A binder for this site on uS8, a small ribosomal subunit protein from Alphaproteobacteria, faced a chemically mixed surface. A helix and a neighbouring strand and loop placed aliphatic side chains, which favor burial, among basic and polar groups, which need water or a partner. The trials below probed this surface with a nanobody, each mutating the running best design. All structures and outcomes are a model's predictions, plausible but unverified by experiment.

Target sequence: MVVTDTISDMLTTIRNGLLLSKEFVKTPSSKIKLNLLKILQEEGFIKSFKENEIKKGIKEIKIDLSYTNGKPAIKIISRISKPGRRVYSKLKDLPSYFKGYGVTIVTTSKGIMTDKKARLENLSGEILCQVF

Starting nanobody sequence: QVQLQESGGGLVQAGGSLRLSCAASAASISTYNIGWYRQAPGKERAAAAAALTSGKLLAADSVKGRFTISRDNAKNTVYLQMNSLKPEDTAVYYCAAIPPEYLEADYWGQGTQVTVSS

Co-folded model of the target and the binder:
Amino acid sequence: MVVTDTISDMLTTIRNGLLLSKEFVKTPSSKIKLNLLKILQEEGFIKSFKENEIKKGIKEIKIDLSYTNGKPAIKIISRISKPGRRVYSKLKDLPSYFKGYGVTIVTTSKGIMTDKKARLENLSGEILCQVF
Amino acid sequence: QVQLQESGGGLVQAGGSLRLSCAASAASISTYNIGWYRQAPGKERAAAAAALTSGKLLAADSVKGRFTISRDNAKNTVYLQMNSLKPEDTAVYYCAAIPPEYLEADYWGQGTQVTVSS
């Protein structure tokens, strides 16, 4: 049985779009994607995103990609936890990504947040992805 | 350290074809995404096509259907077949090796000039 990883699919869509210098990409909508994209926008990795209904009950997200001086705002984007291979971390085990320049995005009991916010709130959780 | 060398550029009439090669040495390219980029006079370098380690082939909208990228890991070489060339395809073409999940290349070739006359 093949385990579908919709977060990995979205991250790949973003990566491929950035490799080709596209202005935007589109991905099927889900709640976890919207929450993840909100963090990416707040951290300056994407310009914006908008959910649109393209058919009855079918929603899509348009993700406006961000570039600085013609280069992608995202330098590295990695999927860490996947269906069938969950990666969990305690506060003390959360790595300092790229000497503090990157962001580790985690899902916790209080929702999706950055590793910095999780440490401030004394939370642990599953590491979803890392972005730099 | 991977060293990349492009070849196959030149002068060609509009409607013609060229095949660019990007030969790698010093290390294998099998673990890199390989991109072809081009820089027209007075413009920024832009991606034209890429061959991903997954086997997926990407092409920019401006060249889709005309350019075909292929990878031969055994020969440590990537090719760009350019058909139906237009004057606006005139540029210096570069190949680049990009680590998986990265969006910036670690290594660049020296570039090869492609000139398409009308």

Numbering is sequential along each chain and follows no antibody scheme. In the starting complex, the binder's CDR3 lay against the target's strand, with backbone hydrogen bonds from binder Glu101 to target Ile77 and from binder Leu103 to target Lys75. CDR2 and the framework residue Ala47 met the target's helix.

Trial 1 put asparagine in place of Tyr102, a CDR3 residue resting on the target's Ile76. For this mutation, the model expected binding to hold roughly steady, and the starting design remained the running best. Asparagine still touched Ile76, although binder Glu101 lost its contact with target Arg15. The aromatic ring was apparently dispensable.

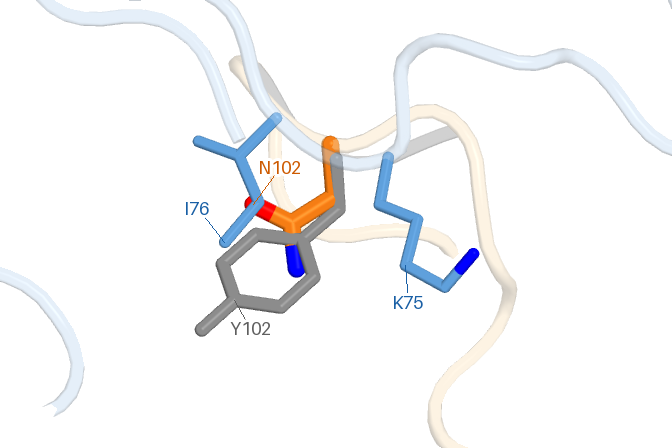
Asparagine (orange) in place of Tyr102 (gray), with the target's Lys75 and Ile76 (blue). Each close-up shows one of several predicted models, with close polar atoms joined by dashes; the text follows the consensus of the predictions, so the two can differ.

Trial 2 placed aspartate at the same position, again removing the tyrosine that lay on target Ile76. Versus the running best, the variant was predicted to bind worse, and it was set aside. The model could not place it reliably. Since the similarly sized asparagine was tolerated, the likely cost was a negative charge beside a hydrophobic side chain.

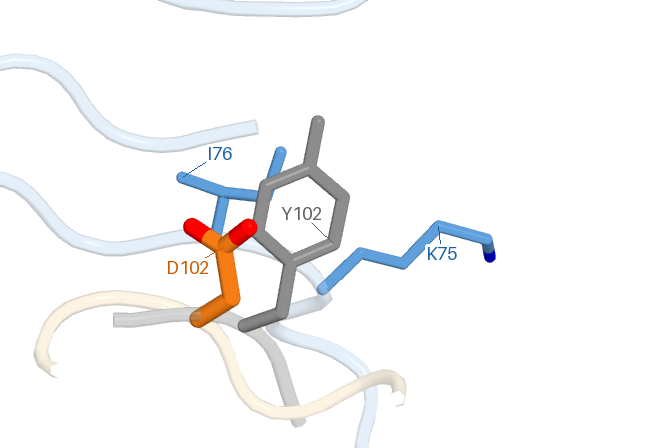
Aspartate in place of Tyr102, with the target's Lys75 and Ile76.

Trial 3 combined phenylalanine in place of Leu58 with histidine in place of Leu103. Leu58, in CDR2, had touched the target's Asn16 and Leu20, while Leu103 sat among the target's Arg15, Leu18, Leu19, Pro72, Ile74 and Lys75. Benchmarked against the running best, the variant ranked far lower for predicted binding and was discarded. No dependable arrangement emerged. Either ring might have fitted poorly where a leucine had been, but the pair did not separate their effects.

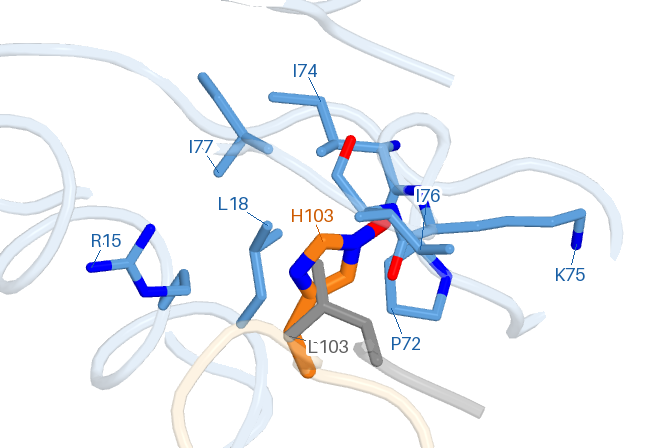
Histidine in place of Leu103, with target residues including Arg15, Leu18, Pro72 and Ile74.

Trial 4 introduced arginine in place of Leu52 and phenylalanine in place of Tyr102. Leu52, in CDR2, had only grazed the target's Asn16 and Leu19, and Tyr102 lay on target Ile76. With these mutations, the binder ended up binding far worse in the model, so neither was kept. Its position on the target was uncertain. A long cation near Leu19 may have been harder to accommodate than the loss of a hydroxyl, though neither change was tested alone.

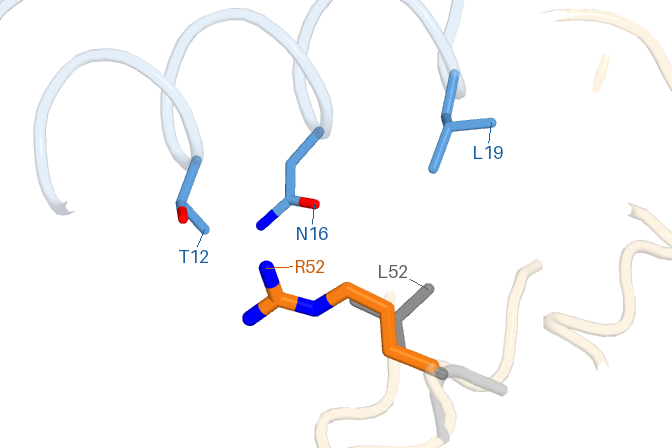
Arginine in place of Leu52, laid onto the earlier design's pose, with the target's Thr12, Asn16 and Leu19.

Trial 5 put glycine in place of Lys56, a CDR2 residue in marginal contact with the target's Asn16. The variant was predicted to bind more strongly and became the running best. Glycine made no persistent contact with the target, so the contacts did not explain the gain. It may have eased the loop's backbone geometry or removed an unhelpful positive charge near a basic target.

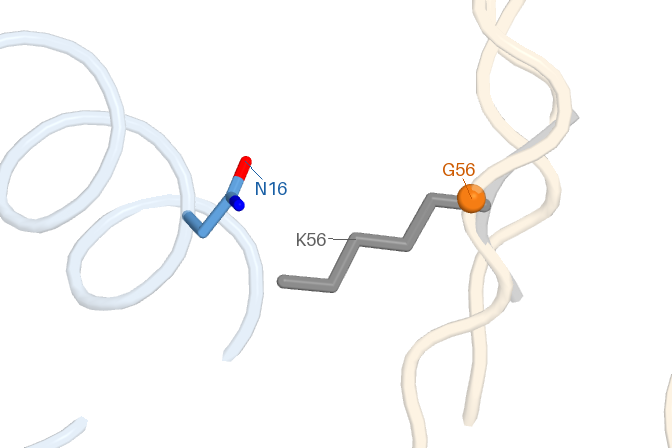
Glycine in place of Lys56, with the target's Asn16.

Trial 6 paired asparagine in place of Leu52 with valine in place of Ile98. Leu52 had brushed the target's Asn16 and Leu19, and Ile98, in CDR3, had pressed against that same Leu19. Upon these mutations, the complex was predicted to form far less readily, and both were dropped. The model settled on no clear binding mode. Each change withdrew nonpolar surface from around Leu19, which plausibly left it poorly covered.

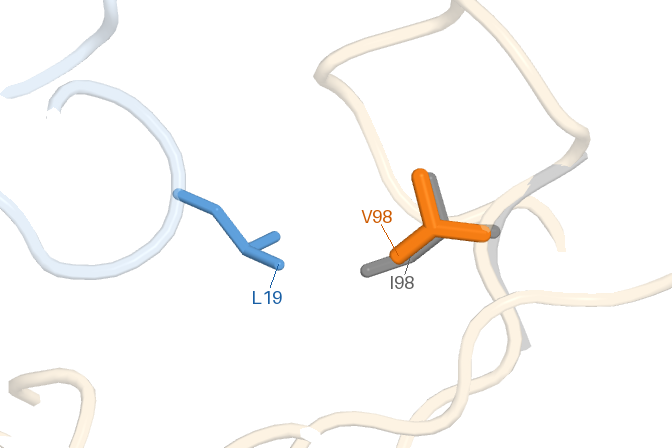
Valine in place of Ile98, with the target's Leu19.

Trial 7 used methionine in place of Leu52, at the fringe of the target's Asn16 and Leu19, and leucine in place of Tyr102, on target Ile76. The model expected binding to fall steeply, and the running best was unchanged. No reliable complex was obtained, although both new residues were hydrophobic. Every variant altered at position 52 had fared badly, hinting that Leu52 mattered more than its light contacts suggested, but each had carried a second mutation.

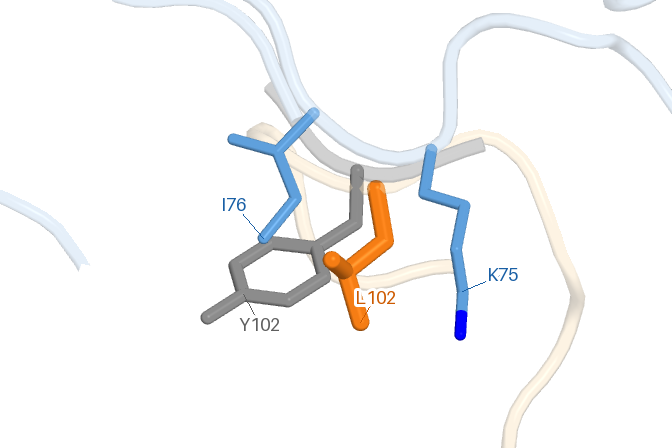
Leucine in place of Tyr102, with the target's Lys75 and Ile76.

Trial 8 put isoleucine in place of Leu103, which then touched the target's Arg15, Leu18, Leu19, Pro72 and Ile74. Versus the running best, this variant was predicted to bind better, and it was carried forward. Isoleucine kept the backbone hydrogen bond to target Lys75 and gave up Leu19 while packing against Lys75 and Ile76. Binder Ala47 and Ala50 now met target Leu19, and binder Glu104 reached target Pro72. Branching at the beta carbon favors an extended backbone, and it may have seated CDR3 so that neighbouring residues closed in.

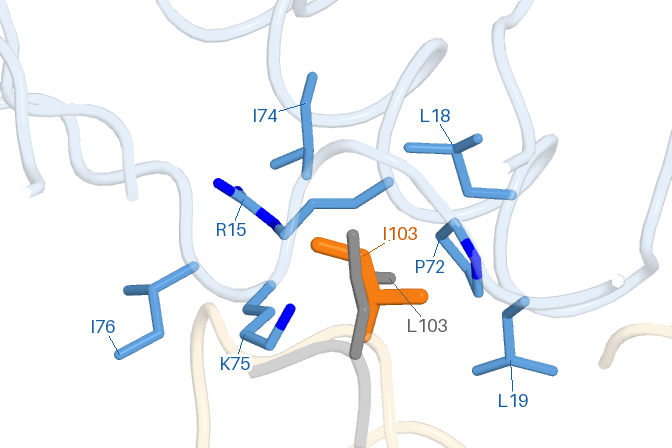
Isoleucine in place of Leu103, with target residues including Arg15, Leu18, Leu19, Pro72 and Ile74.

Trial 9 introduced tyrosine in place of both Glu101 and Ile103. Glu101 had touched the target's Arg15 and hydrogen-bonded to its Ser78 and Ile77, while Ile103 occupied the hollow by target Leu18, Pro72 and Ile74. The variant ranked far below the running best for predicted binding and was not retained. Tyr101 touched only Arg15. Tyr103 still lay in the hollow, but both backbone hydrogen bonds to the strand had gone, as had the contacts of binder Ala47 with target Leu19 and binder Glu104 with target Pro72. One or both rings probably pushed CDR3 off the strand.

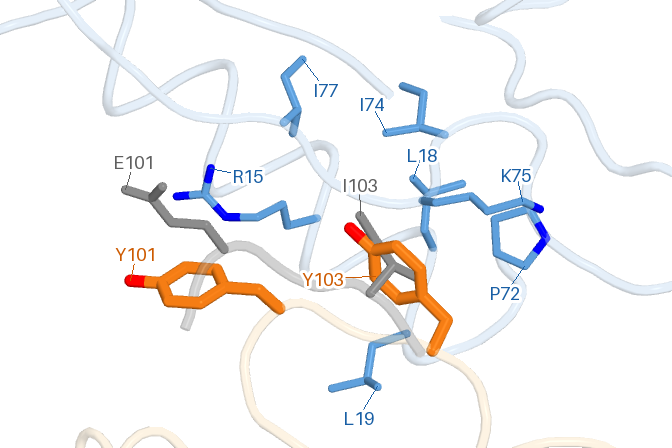
Tyrosine in place of both Glu101 and Ile103, with target residues including Arg15, Leu18, Lys75 and Ile77.

Trial 10 combined aspartate in place of Glu101, beside the target's Arg15, Ile77 and Ser78, with histidine in place of Tyr102, on target Ile76. The binder ended up with better predicted binding, and both mutations entered the running best. Asp101 formed a salt bridge with Arg15, packed against Ile77 and Ser78, and preserved the hydrogen bonds to both. His102 retained the Ile76 contact. The shorter acid seemed to position its charge better, although the gain could be assigned only to the pair.

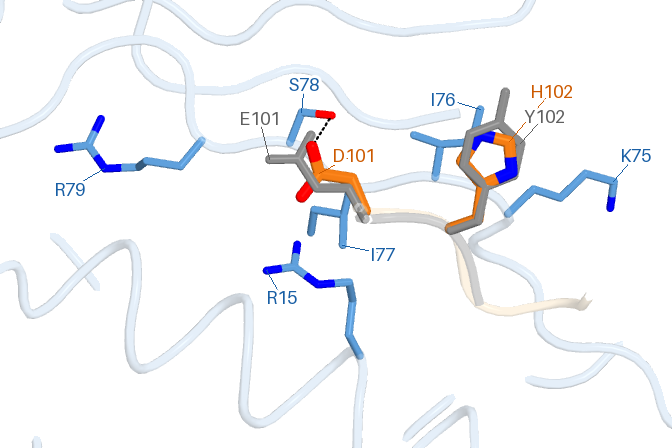
Aspartate in place of Glu101 and histidine in place of Tyr102, with target residues including Arg15, Ile76, Ile77 and Ser78.

Trial 11 put leucine in place of Ile103, which now touched the target's Arg15, Leu18, Pro72 and Ile74. This reversion was predicted to bind far less strongly than the running best, so isoleucine stayed. Leucine kept the backbone hydrogen bond to target Lys75 and regained target Leu19, yet binder Ala47 and Ala50 lost Leu19 and binder Glu104 lost target Pro72. This mirrored trial 8 and suggested that the side chain's shape governed the fit of the wider interface.

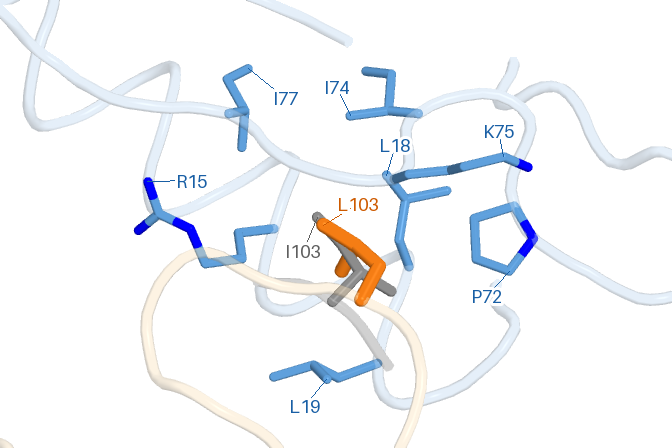
Leucine in place of Ile103, with target residues including Leu18, Leu19, Pro72 and Ile74.

Trial 12 placed glutamate at the same position, removing the isoleucine from among the target's Arg15, Leu18, Pro72 and Ile74. Upon this mutation, the modelled complex formed far less readily, and the variant was rejected. Its docking was uncertain. Despite the basic residues nearby, stripping water from a carboxylate in this largely nonpolar hollow was probably too costly.

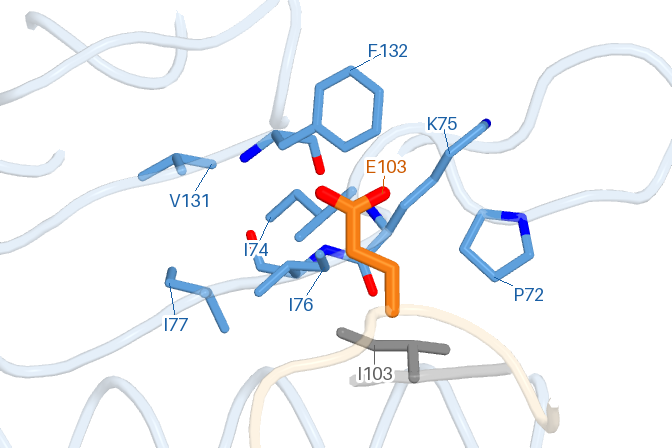
Glutamate in place of Ile103, laid onto the earlier design's pose, with target residues including Pro72, Ile74, Lys75 and Ile77.

Trial 13 put tyrosine in place of Glu104, a CDR3 residue touching the target's Pro72. The model expected binding to stay about level, and glutamate was retained. Tyrosine hydrogen-bonded to the backbone of Pro72 and packed against it and target Lys75, while binder Ala50 lost target Leu19. The gains and the loss may have cancelled.

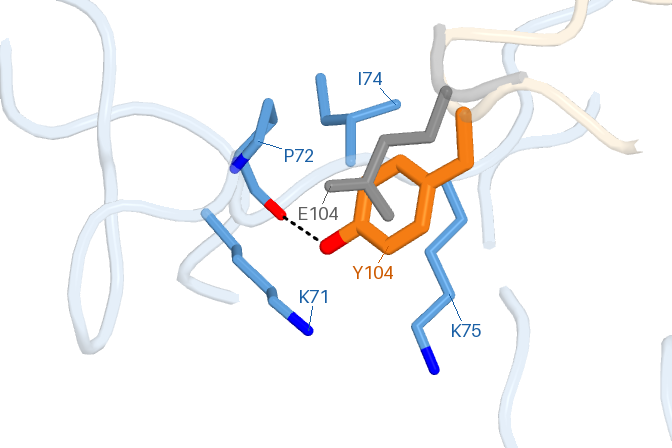
Tyrosine in place of Glu104, with the target's Lys71, Pro72, Ile74 and Lys75.

Trial 14 introduced histidine in place of Leu58, which at this stage rested on the target's Asn16. Versus the running best, the variant was predicted to bind far worse and was set aside. The model gave it no trustworthy placement. The imidazole's polarity or its rigid, flat shape could have been at fault against the target's helix.

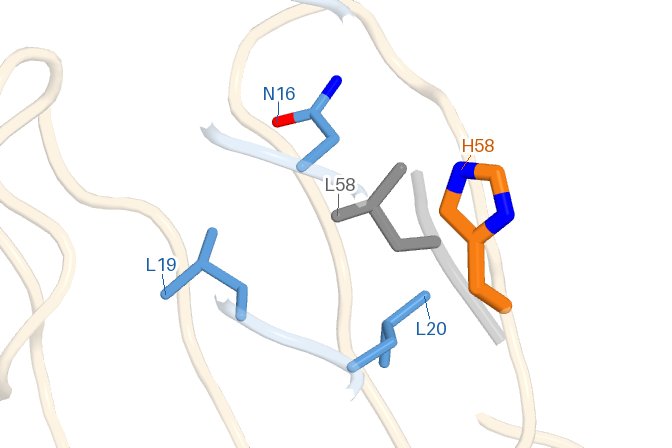
Histidine in place of Leu58, with the target's Asn16, Leu19 and Leu20.

Trial 15 put phenylalanine in place of Leu58, altering the same contact with target Asn16. Benchmarked against the running best, it ranked far lower for predicted binding, and leucine remained. Again no clear complex emerged. Since a nonpolar ring fared as badly as a polar one, shape was the likelier constraint. This mutation might also have sufficed to cause the loss in trial 3.

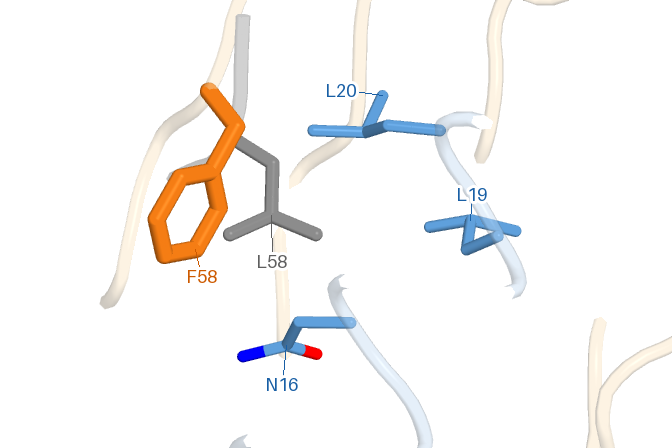
Phenylalanine in place of Leu58, with the target's Asn16, Leu19 and Leu20.

Trial 16 used valine in place of Asp101, which had paired with the target's Arg15 and hydrogen-bonded to its Ser78 and Ile77. The binder ended up binding worse in the prediction, and aspartate was kept. Valine preserved the backbone bond to Ile77 and touched target Ile76 and Ser78, but lost the salt bridge and the Ser78 hydrogen bond. Nonpolar packing apparently could not replace them.

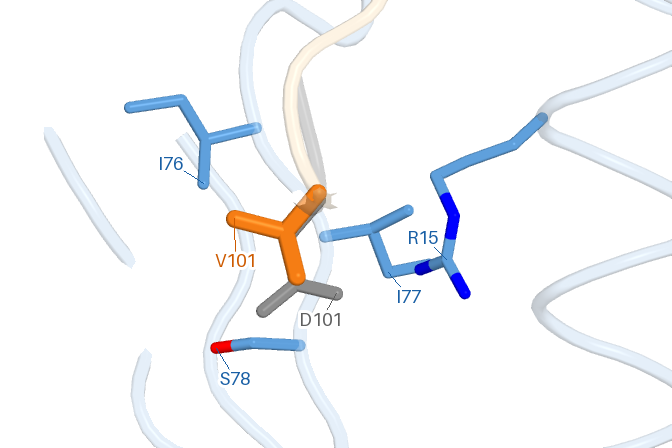
Valine in place of Asp101, with the target's Arg15, Ile76, Ile77 and Ser78.

Trial 17 put leucine in place of Asp101, the partner of the target's Arg15, Ile77 and Ser78. The variant was predicted to bind less strongly than the running best and was not adopted. Leucine only skimmed Arg15 and the target's strand from Lys75 to Ser78, without the salt bridge or either hydrogen bond, although binder Ile103 gained packing against Lys75. Together with valine, it suggested that the carboxylate mattered here, since leucine has a similar branched shape but no charge.

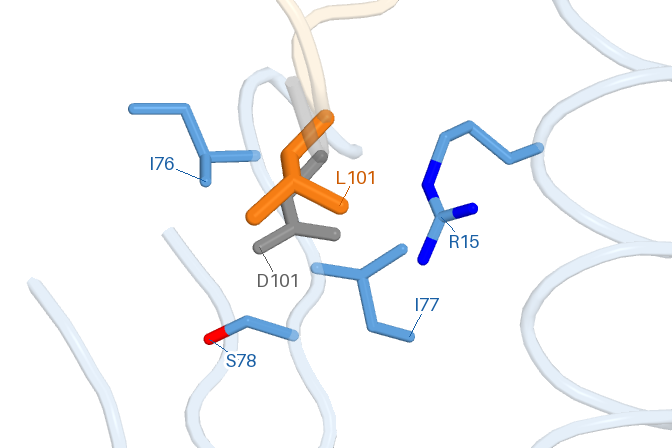
Leucine in place of Asp101, with the target's Arg15, Ile76, Ile77 and Ser78.

The best design overall was that of trial 10, carrying glycine in place of Lys56, aspartate in place of Glu101, histidine in place of Tyr102 and isoleucine in place of Leu103. It was predicted to bind far better than the starting nanobody, and its interface was modelled with confidence.

Final nanobody sequence: QVQLQESGGGLVQAGGSLRLSCAASAASISTYNIGWYRQAPGKERAAAAAALTSGGLLAADSVKGRFTISRDNAKNTVYLQMNSLKPEDTAVYYCAAIPPDHIEADYWGQGTQVTVSS

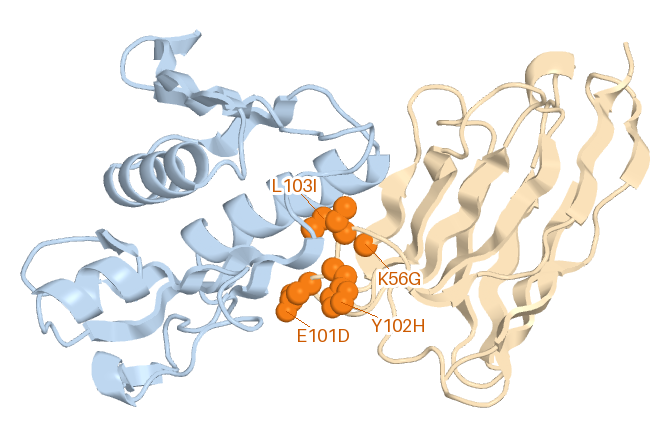
The whole final complex, with the target in pale blue, the binder in pale orange and the side chains that differ from the start as orange spheres.

For this target, the predictions favored a CDR3 held to the strand by backbone hydrogen bonds from binder positions 101 and 103. Position 101 was best served by an acid, with aspartate engaging the target's Arg15 and Ser78, and nonpolar replacements were disfavored. Position 103 called for isoleucine against the target's Leu18, Pro72 and Ile74. Even leucine was inferior there, glutamate was strongly disfavored, and rings appeared only in poorly ranked double mutants. Binder position 102 accepted neutral residues with a polar group over target Ile76 but not aspartate, and position 104 accepted glutamate or tyrosine.

Along the target's helix, the predictions favored leucine over a ring at binder position 58, glycine over lysine at 56, and a nonpolar cover for target Leu19 from binder Ala47, Ala50 and Ile98. Binder Leu52 and Ile98 seemed best left alone, although that evidence came only from paired mutations.